The target is the toxin CcdB: MARYDFYRNADGNGYLLDVQSDLLEGLNTRVVIPLMPPQIAPVPGRRLNPTFAIDGKDHVMVTQFISAFTASELSDAEGNLSKHHDDIVAALDMLFQGF

The starting nanobody, numbered sequentially along its chain, is: QVQLVESGGGLVQAGGSLRLSCAASGFTDNILFLNWFRRAPGKEREFVAAINNGSGKTFYTDSVQGRFTISRDHAKNTVSLQMNSLRPEDTAVYYCAALLKLRGQMEMYWGQGTRVTVSA

In silico complex, binder last:
Amino acid sequence: MARYDFYRNADGNGYLLDVQSDLLEGLNTRVVIPLMPPQIAPVPGRRLNPTFAIDGKDHVMVTQFISAFTASELSDAEGNLSKHHDDIVAALDMLFQGF
Amino acid sequence: QVQLVESGGGLVQAGGSLRLSCAASGFTDNILFLNWFRRAPGKEREFVAAINNGSGKTFYTDSVQGRFTISRDHAKNTVSLQMNSLRPEDTAVYYCAALLKLRGQMEMYWGQGTRVTVSA
Repeated sequence: MARYDFYRNADGNGYLLDVQSDLLEGLNTRVVIPLMPPQIAPVPGRRLNPTFAIDGKDHVMVTQFISAFTASELSDAEGNLSKHHDDIVAALDMLFQGF
Repeated sequence: QVQLVESGGGLVQAGGSLRLSCAASGFTDNILFLNWFRRAPGKEREFVAAINNGSGKTFYTDSVQGRFTISRDHAKNTVSLQMNSLRPEDTAVYYCAALLKLRGQMEMYWGQGTRVTVSA
């Protein structure tokens, strides 16, 4: 598993995005952010909550819902959002630094 | 599962105040965030406010910032929305929602809603 891998949200809608540094791969936990359909996503700010297309459908990165899962709870990765690095980092900066 | 029951909706004049409450029961230990959303007539549901169930950090949509206050009571598993300086455009059905961390997933659970009408 690698940074920006995303996993199917088990039994739910959307995905879980891995935002943890690859330098921390040895931990048994991963820091994830839900990728939610726009209809159910809380969007307090556009920079905080960027939108990405996955399988032709928009998903909102709900950065304020950041959480930790054990690695064994995550399935096989469905894909990777590394091409969106700048938007993801901007959202994380907004969460942690306020700008 | 978690169950959410809203209360406190009603009719109020513009400039007035109203306090909504939401009682959570069931698997409440897994709740990460408690939220309020609203749906105005003819519009899609929109985010209003959220509170992190652990840290107490709050988030608001721009149109309610400074007028609405979300708070929680850990002992009673309730979340409240204090709505001040109400405007006719705040008229909506207000929904309580809880984000739960479950095994391999994050899932949003919804209440049935409570109606708020703000008259001019």

All structures and outcomes here come from a prediction model, and real binding may differ.

Problem: Is K101Y predicted to help or hurt the interaction with the target?

Solution: Hurt, badly. Lys101, in the binder's CDR3 loop, hydrogen-bonds to the backbone of target Ala68 and rests against Phe69. With tyrosine there, the model cannot place the binder reliably, perhaps because a rigid ring cannot reproduce lysine's bonding geometry.

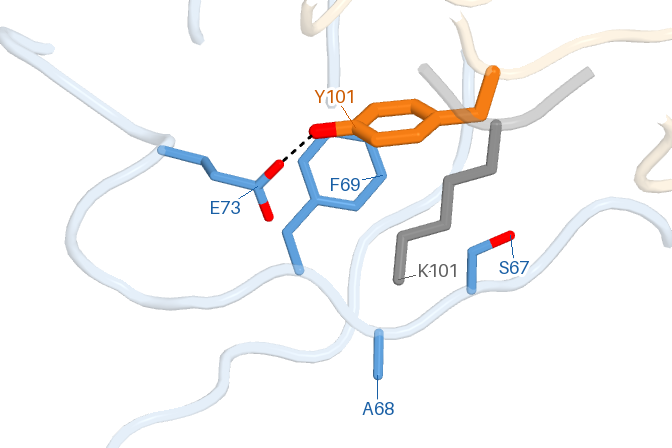
K101Y, with the old side chain in gray, the new one in orange and target Ser67, Ala68, Phe69 and Glu73 in blue. These views use one predicted model apiece and draw its polar contacts as dashes; only those that persist from model to model count as bonds in the text.

Problem: Should we expect better or worse binding after K101W?

Solution: Much worse, by prediction. Tryptophan could in principle stack on target Phe69, yet no convincing complex emerges. A second aromatic failure suggests that this spot needs lysine's slender, amine-tipped chain.

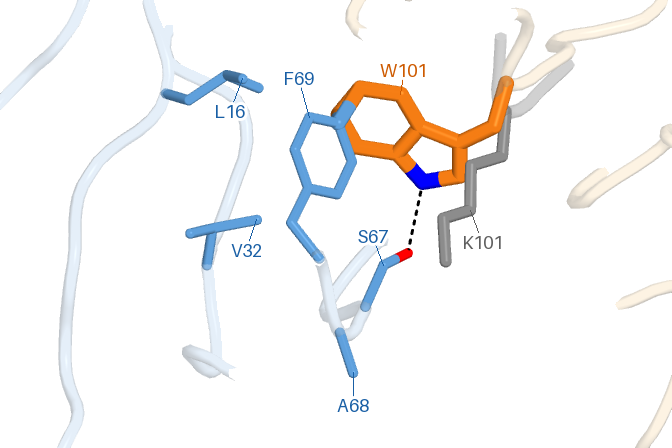
K101W beside target Leu16, Val32, Ser67, Ala68 and Phe69.

Problem: Is the F33H variant predicted to bind worse than the incumbent, our best design so far?

Solution: Yes, it is worse. Phe33 in CDR1 lies against target Gln64 and Phe65. Histidine leaves the binding mode uncertain, and its smaller, more polar ring is probably a poorer partner for that patch.

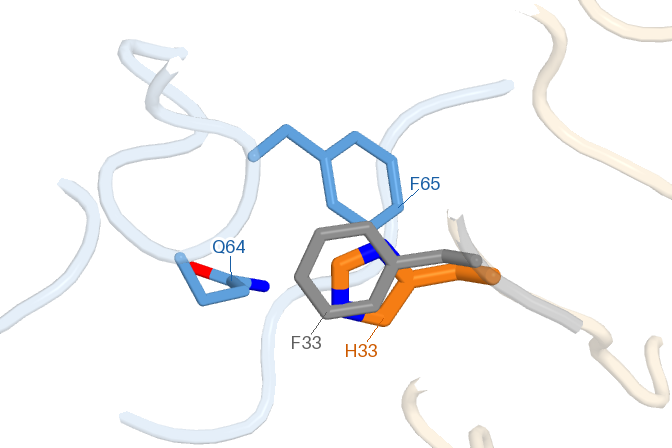
F33H with target Gln64 and Phe65.

Problem: Would R103S help or hurt the modelled interaction?

Solution: Hurt. Arg103 in CDR3 only grazes target Ala10 and Glu73, but the serine variant has no dependable placement. Such faint contacts do not explain the loss.

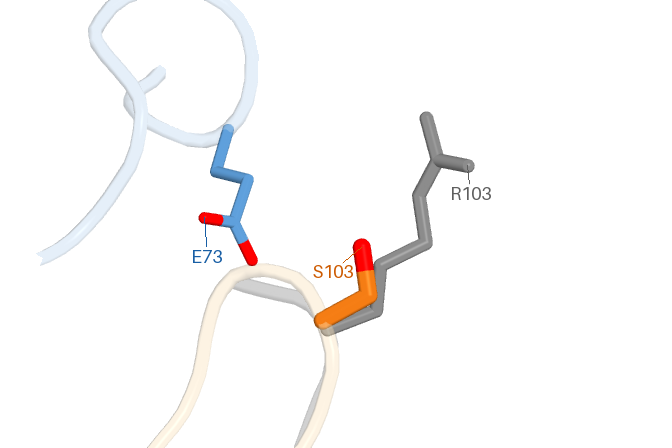
R103S near target Glu73.

Problem: Would predicted binding be better or worse after K101L/M108L?

Solution: Far worse. These CDR3 mutations remove the amine that reaches target Ala68 and replace the methionine lying on target Phe65. The model no longer settles on a complex, and this step cannot divide the blame.

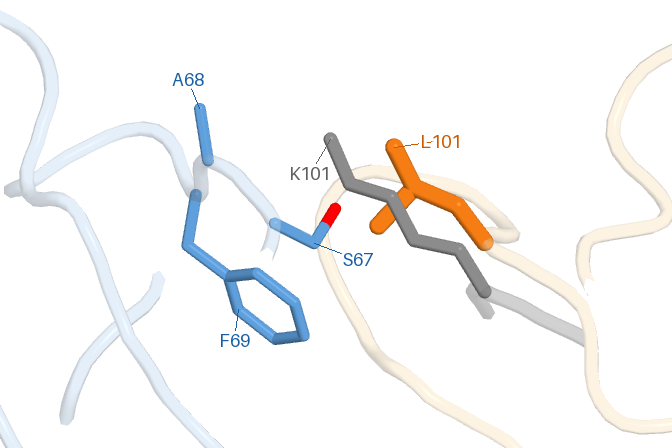
K101L with target Ser67, Ala68 and Phe69.

Problem: Is the R103P variant expected to bind worse than the incumbent?

Solution: No, it is about equivalent. Proline brushes target Ala10 and Glu73 just as arginine does, so the positive charge at binder position 103 seems dispensable. The starting design remains the incumbent.

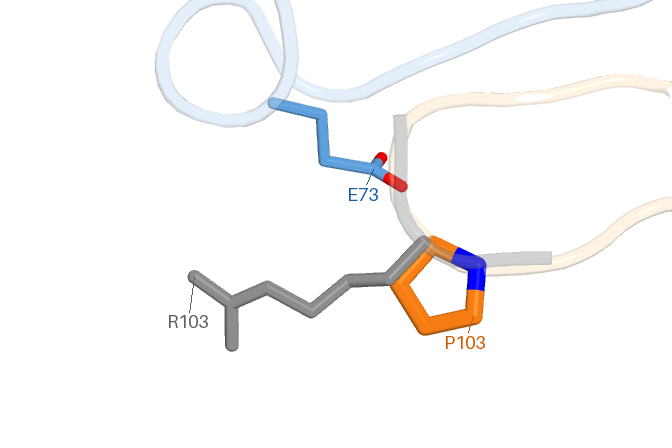
R103P near target Glu73.

Problem: Does L32H/M106T help or hurt the computed interaction?

Solution: It hurts greatly. Leu32 in CDR1 hardly reaches target Ser67, whereas Met106 in CDR3 nestles among target Leu16, Pro34, Ser67 and Phe69. The variant cannot be positioned with confidence. Short, polar threonine may underfill that largely hydrophobic pocket, though the histidine could also contribute.

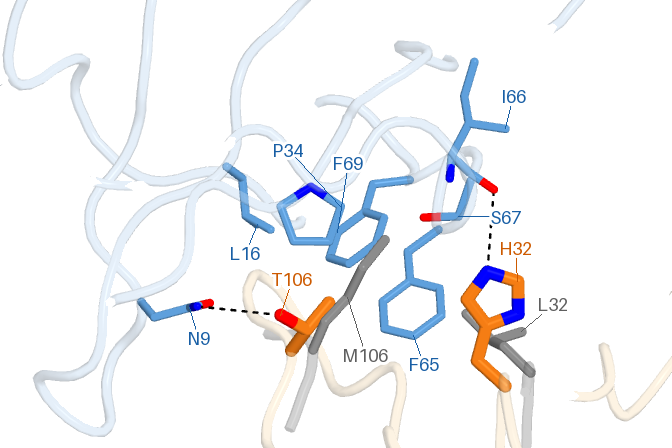
L32H/M106T with target residues including Leu16, Pro34, Ser67 and Phe69.

Problem: Would the nanobody bind better or worse after L99N/G104N?

Solution: Much worse, the model predicts. In CDR3, Leu99 touches target Phe65, and the Gly104 backbone hydrogen-bonds to target Ala10 and Glu73. With both asparagines, no trustworthy arrangement appears. One mutation may spoil a greasy contact and the other crowd a close backbone approach, but their effects are not separated.

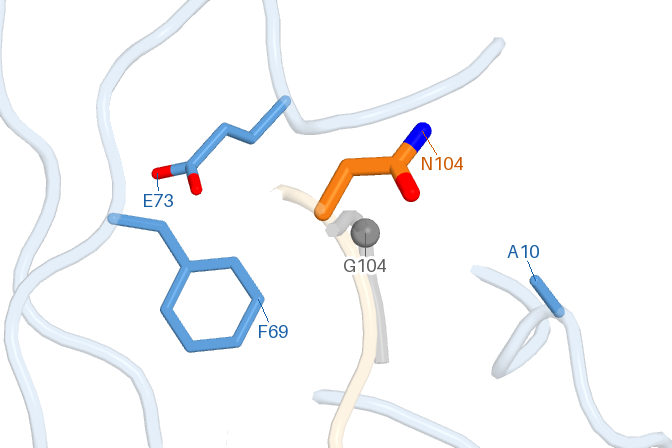
G104N beside target Ala10, Phe69 and Glu73.

Problem: Is the M106L variant a worse predicted binder than the incumbent?

Solution: No, it is better, and it becomes the incumbent. Binder Leu106 keeps methionine's backbone hydrogen bond to target Asn9 and its packing against Leu16, Pro34, Ser67 and Phe69. Since the partners are unchanged, the gain may come from a branched, less flexible side chain fitting the same pocket more snugly.

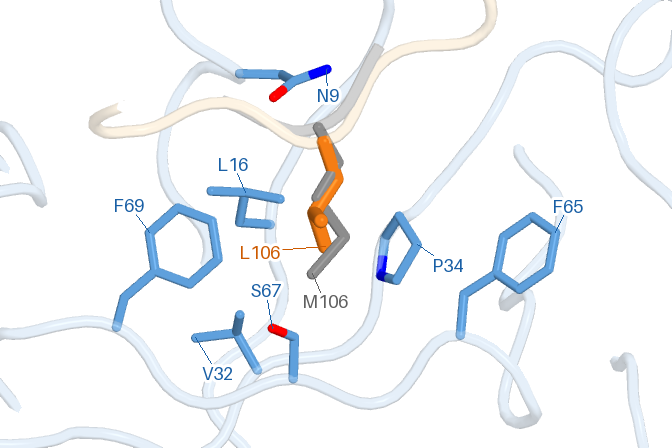
M106L among target residues including Asn9, Leu16, Pro34, Ser67 and Phe69.

Problem: Is F59Y/E107S expected to help or hurt?

Solution: Help, and both mutations carry forward. Tyr59 in CDR2 sits on target Pro44 and Gln64, as phenylalanine does. In CDR3, Glu107 hydrogen-bonds to target Asn9 and Asn13 and leans on Gly12 and Asn13. Serine trades these contacts for a hydrogen bond to target Asp11, against which binder Gln105 now also packs. Removing a negative charge near an aspartate plausibly helps, but neither mutation is tested alone.

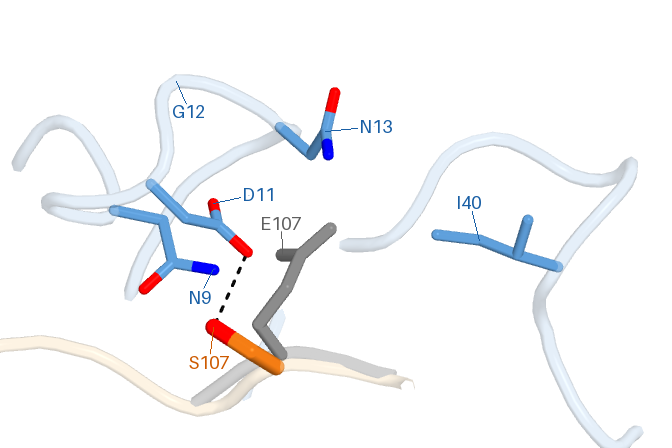
E107S with target Asn9, Asp11, Gly12, Asn13 and Ile40.

Problem: Would modelled binding be better or worse after N53V?

Solution: Better, so the valine joins the incumbent. Neither residue at this CDR2 position makes lasting contact with the target, and binder Gly104 even loses its backbone hydrogen bond to target Glu73. The contacts leave this gain unexplained.

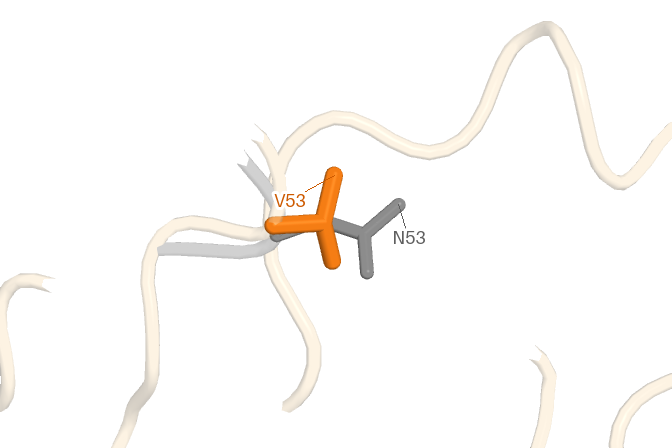
N53V, with no target residue near enough to draw.

Problem: Is the Y59F/S107P variant predicted to bind worse than the incumbent?

Solution: Yes, far worse. Binder Phe59 keeps target Gln64 but loses Pro44, and framework Phe47 loses target Val43. Binder Pro107 gives up the hydrogen bond to target Asp11 and merely skims Asn9, Ala10 and Asn13. Earlier incumbents tolerate Phe59, which casts suspicion on proline's rigid backbone and missing hydroxyl without proving the case.

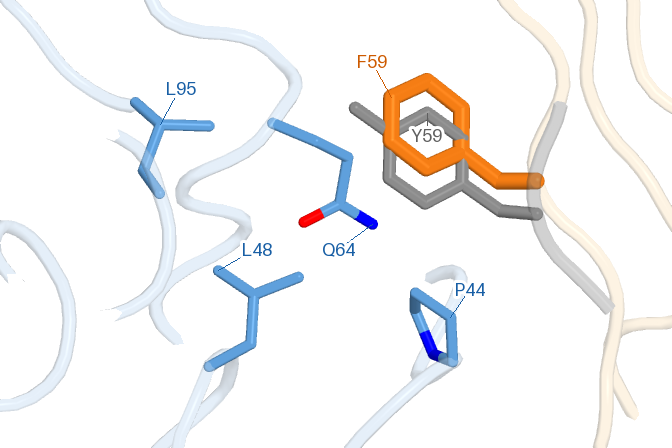
Y59F beside target Pro44, Leu48, Gln64 and Leu95.

Problem: Would K101V help or hurt the predicted interaction?

Solution: Hurt, severely. Valine's short side chain cannot form lysine's hydrogen bond to target Ala68 and may fall short of Phe69, and the binder's position becomes unclear. A small hydrophobic residue seems no more suitable here than a large aromatic one.

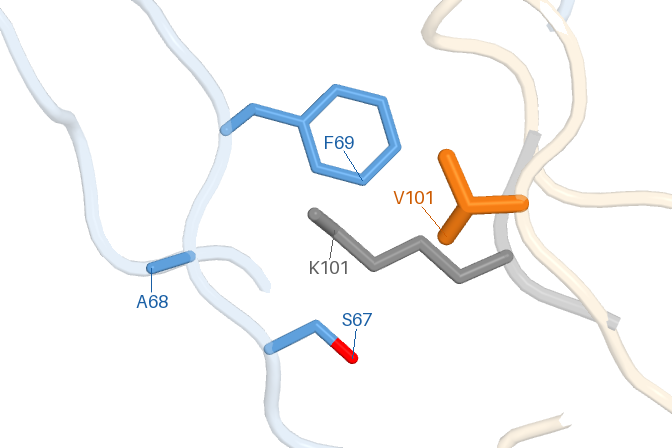
K101V with target Ser67, Ala68 and Phe69.

Problem: Should we expect better or worse binding after S107A?

Solution: Worse, apparently. Alanine still touches target Asp11 but has no hydroxyl to bond with it, and binder Gln105 loses its hydrogen bond to the Asp11 backbone. Serine therefore seems to offer more than small size, perhaps steadying this stretch of CDR3.

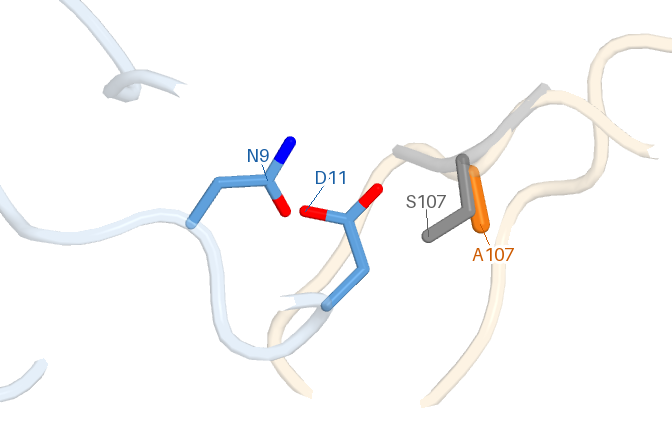
S107A near target Asn9 and Asp11.

Problem: Is the K101Y/L106T variant computed to bind worse than the incumbent?

Solution: Yes, by a wide margin. It gives up both the lysine that bonds to target Ala68 and the leucine in the pocket by target Leu16 and Pro34, and yields no credible complex. K101Y is already very damaging alone in the starting design, so threonine's share is unknown.

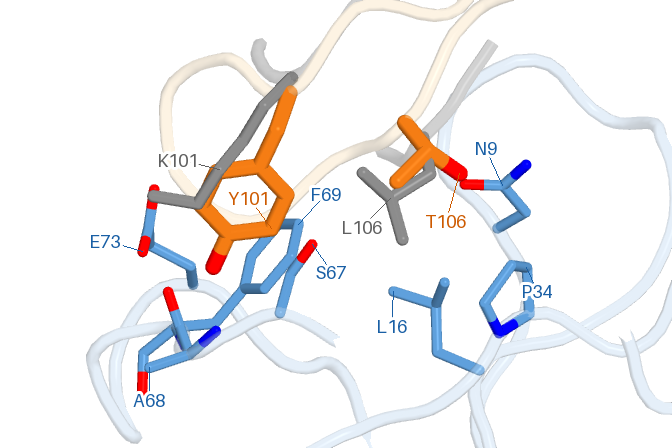
K101Y/L106T laid onto the earlier design's pose, with target residues including Leu16, Pro34, Ala68 and Phe69.

Problem: Does L99Y help or hurt the modelled interaction?

Solution: It hurts a great deal. Tyrosine keeps leucine's contact with target Phe65 and adds Met36, while binder Lys101 gains a salt bridge to target Glu73. However, binder Gly104 loses its backbone bond to target Ala10, and binder Leu106 loses target Pro34 and Ser67. The bulkier ring probably nudges CDR3 out of its seat, costing more than the new contacts repay.

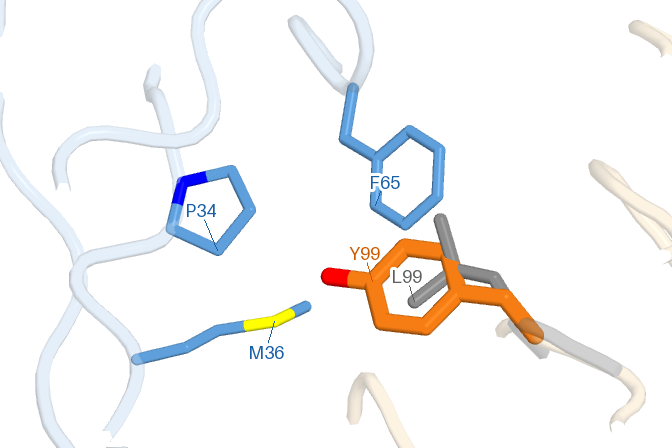
L99Y beside target Pro34, Met36 and Phe65.

Problem: Would the nanobody bind better or worse after L34M?

Solution: Neither, it is predicted to be similar. This CDR1 position makes no consistent target contact with either hydrophobic side chain, and the incumbent keeps its leucine.

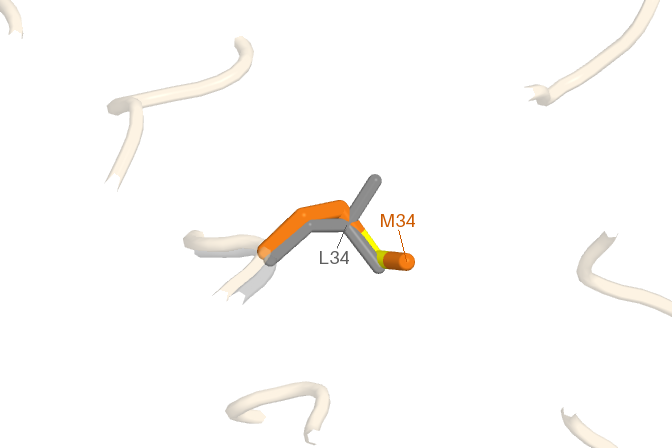
L34M, with no target residue close enough to show.

Problem: Is the F33T variant expected to bind worse than the incumbent?

Solution: Yes, much worse. Threonine still reaches target Phe65 but loses Gln64, and binder Met108 also parts from Phe65. Together with the histidine result, this suggests that a large nonpolar ring both covers the patch and supports neighboring packing.

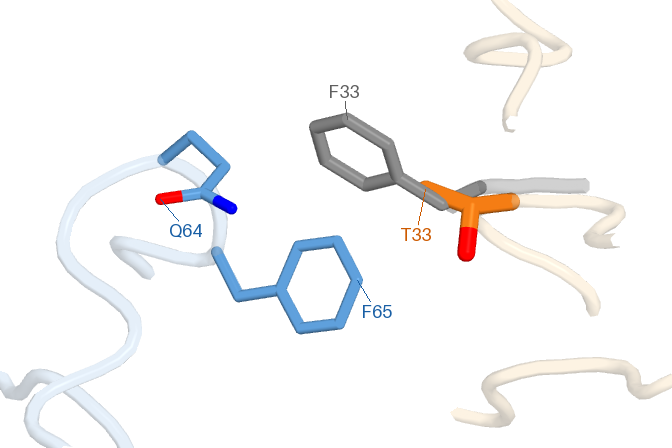
F33T with target Gln64 and Phe65.

The best design overall carries N53V/F59Y/M106L/E107S. It has a confidently modelled interface and is predicted to bind far better than the start.

Its sequence is: QVQLVESGGGLVQAGGSLRLSCAASGFTDNILFLNWFRRAPGKEREFVAAINVGSGKTYYTDSVQGRFTISRDHAKNTVSLQMNSLRPEDTAVYYCAALLKLRGQLSMYWGQGTRVTVSA

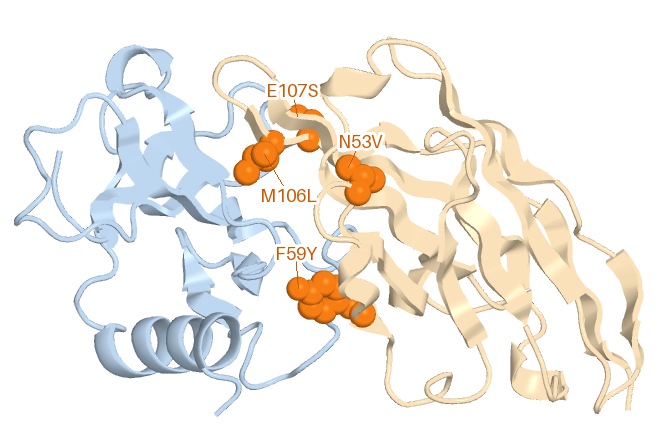
The final complex, with the target in pale blue, the binder in pale orange and side chains that differ from the start as orange spheres.

The predictions favor a binder whose CDR3 combines close hydrophobic fit with well-placed hydrogen bonds. Position 101 does best as lysine, reaching the backbone of target Ala68 and lying on Phe69. Position 106 prefers leucine to methionine in the pocket formed by target Leu16, Pro34, Ser67 and Phe69. Position 107 suits a small hydroxyl-bearing residue facing target Asp11, while binder Gly104 and Gln105 bond to the target backbone at Ala10 and Asp11.

Around that loop, the favored design gathers nonpolar Phe33, Leu99 and Met108 on target Phe65. Its Phe37, Phe47, Tyr59 and Trp110 lay aromatic rings along the target loop from Ile40 to Pro44, though only position 59 is varied among them. Valine is favored at binder position 53 for reasons the contacts do not reveal.

In the binder, the predictions argue against aromatic or hydrophobic replacements for Lys101, smaller polar residues at 33, a bulky ring at 99, serine at 103 and loss of the hydroxyl at 107. Extra contacts do not appear worth having if they unseat CDR3.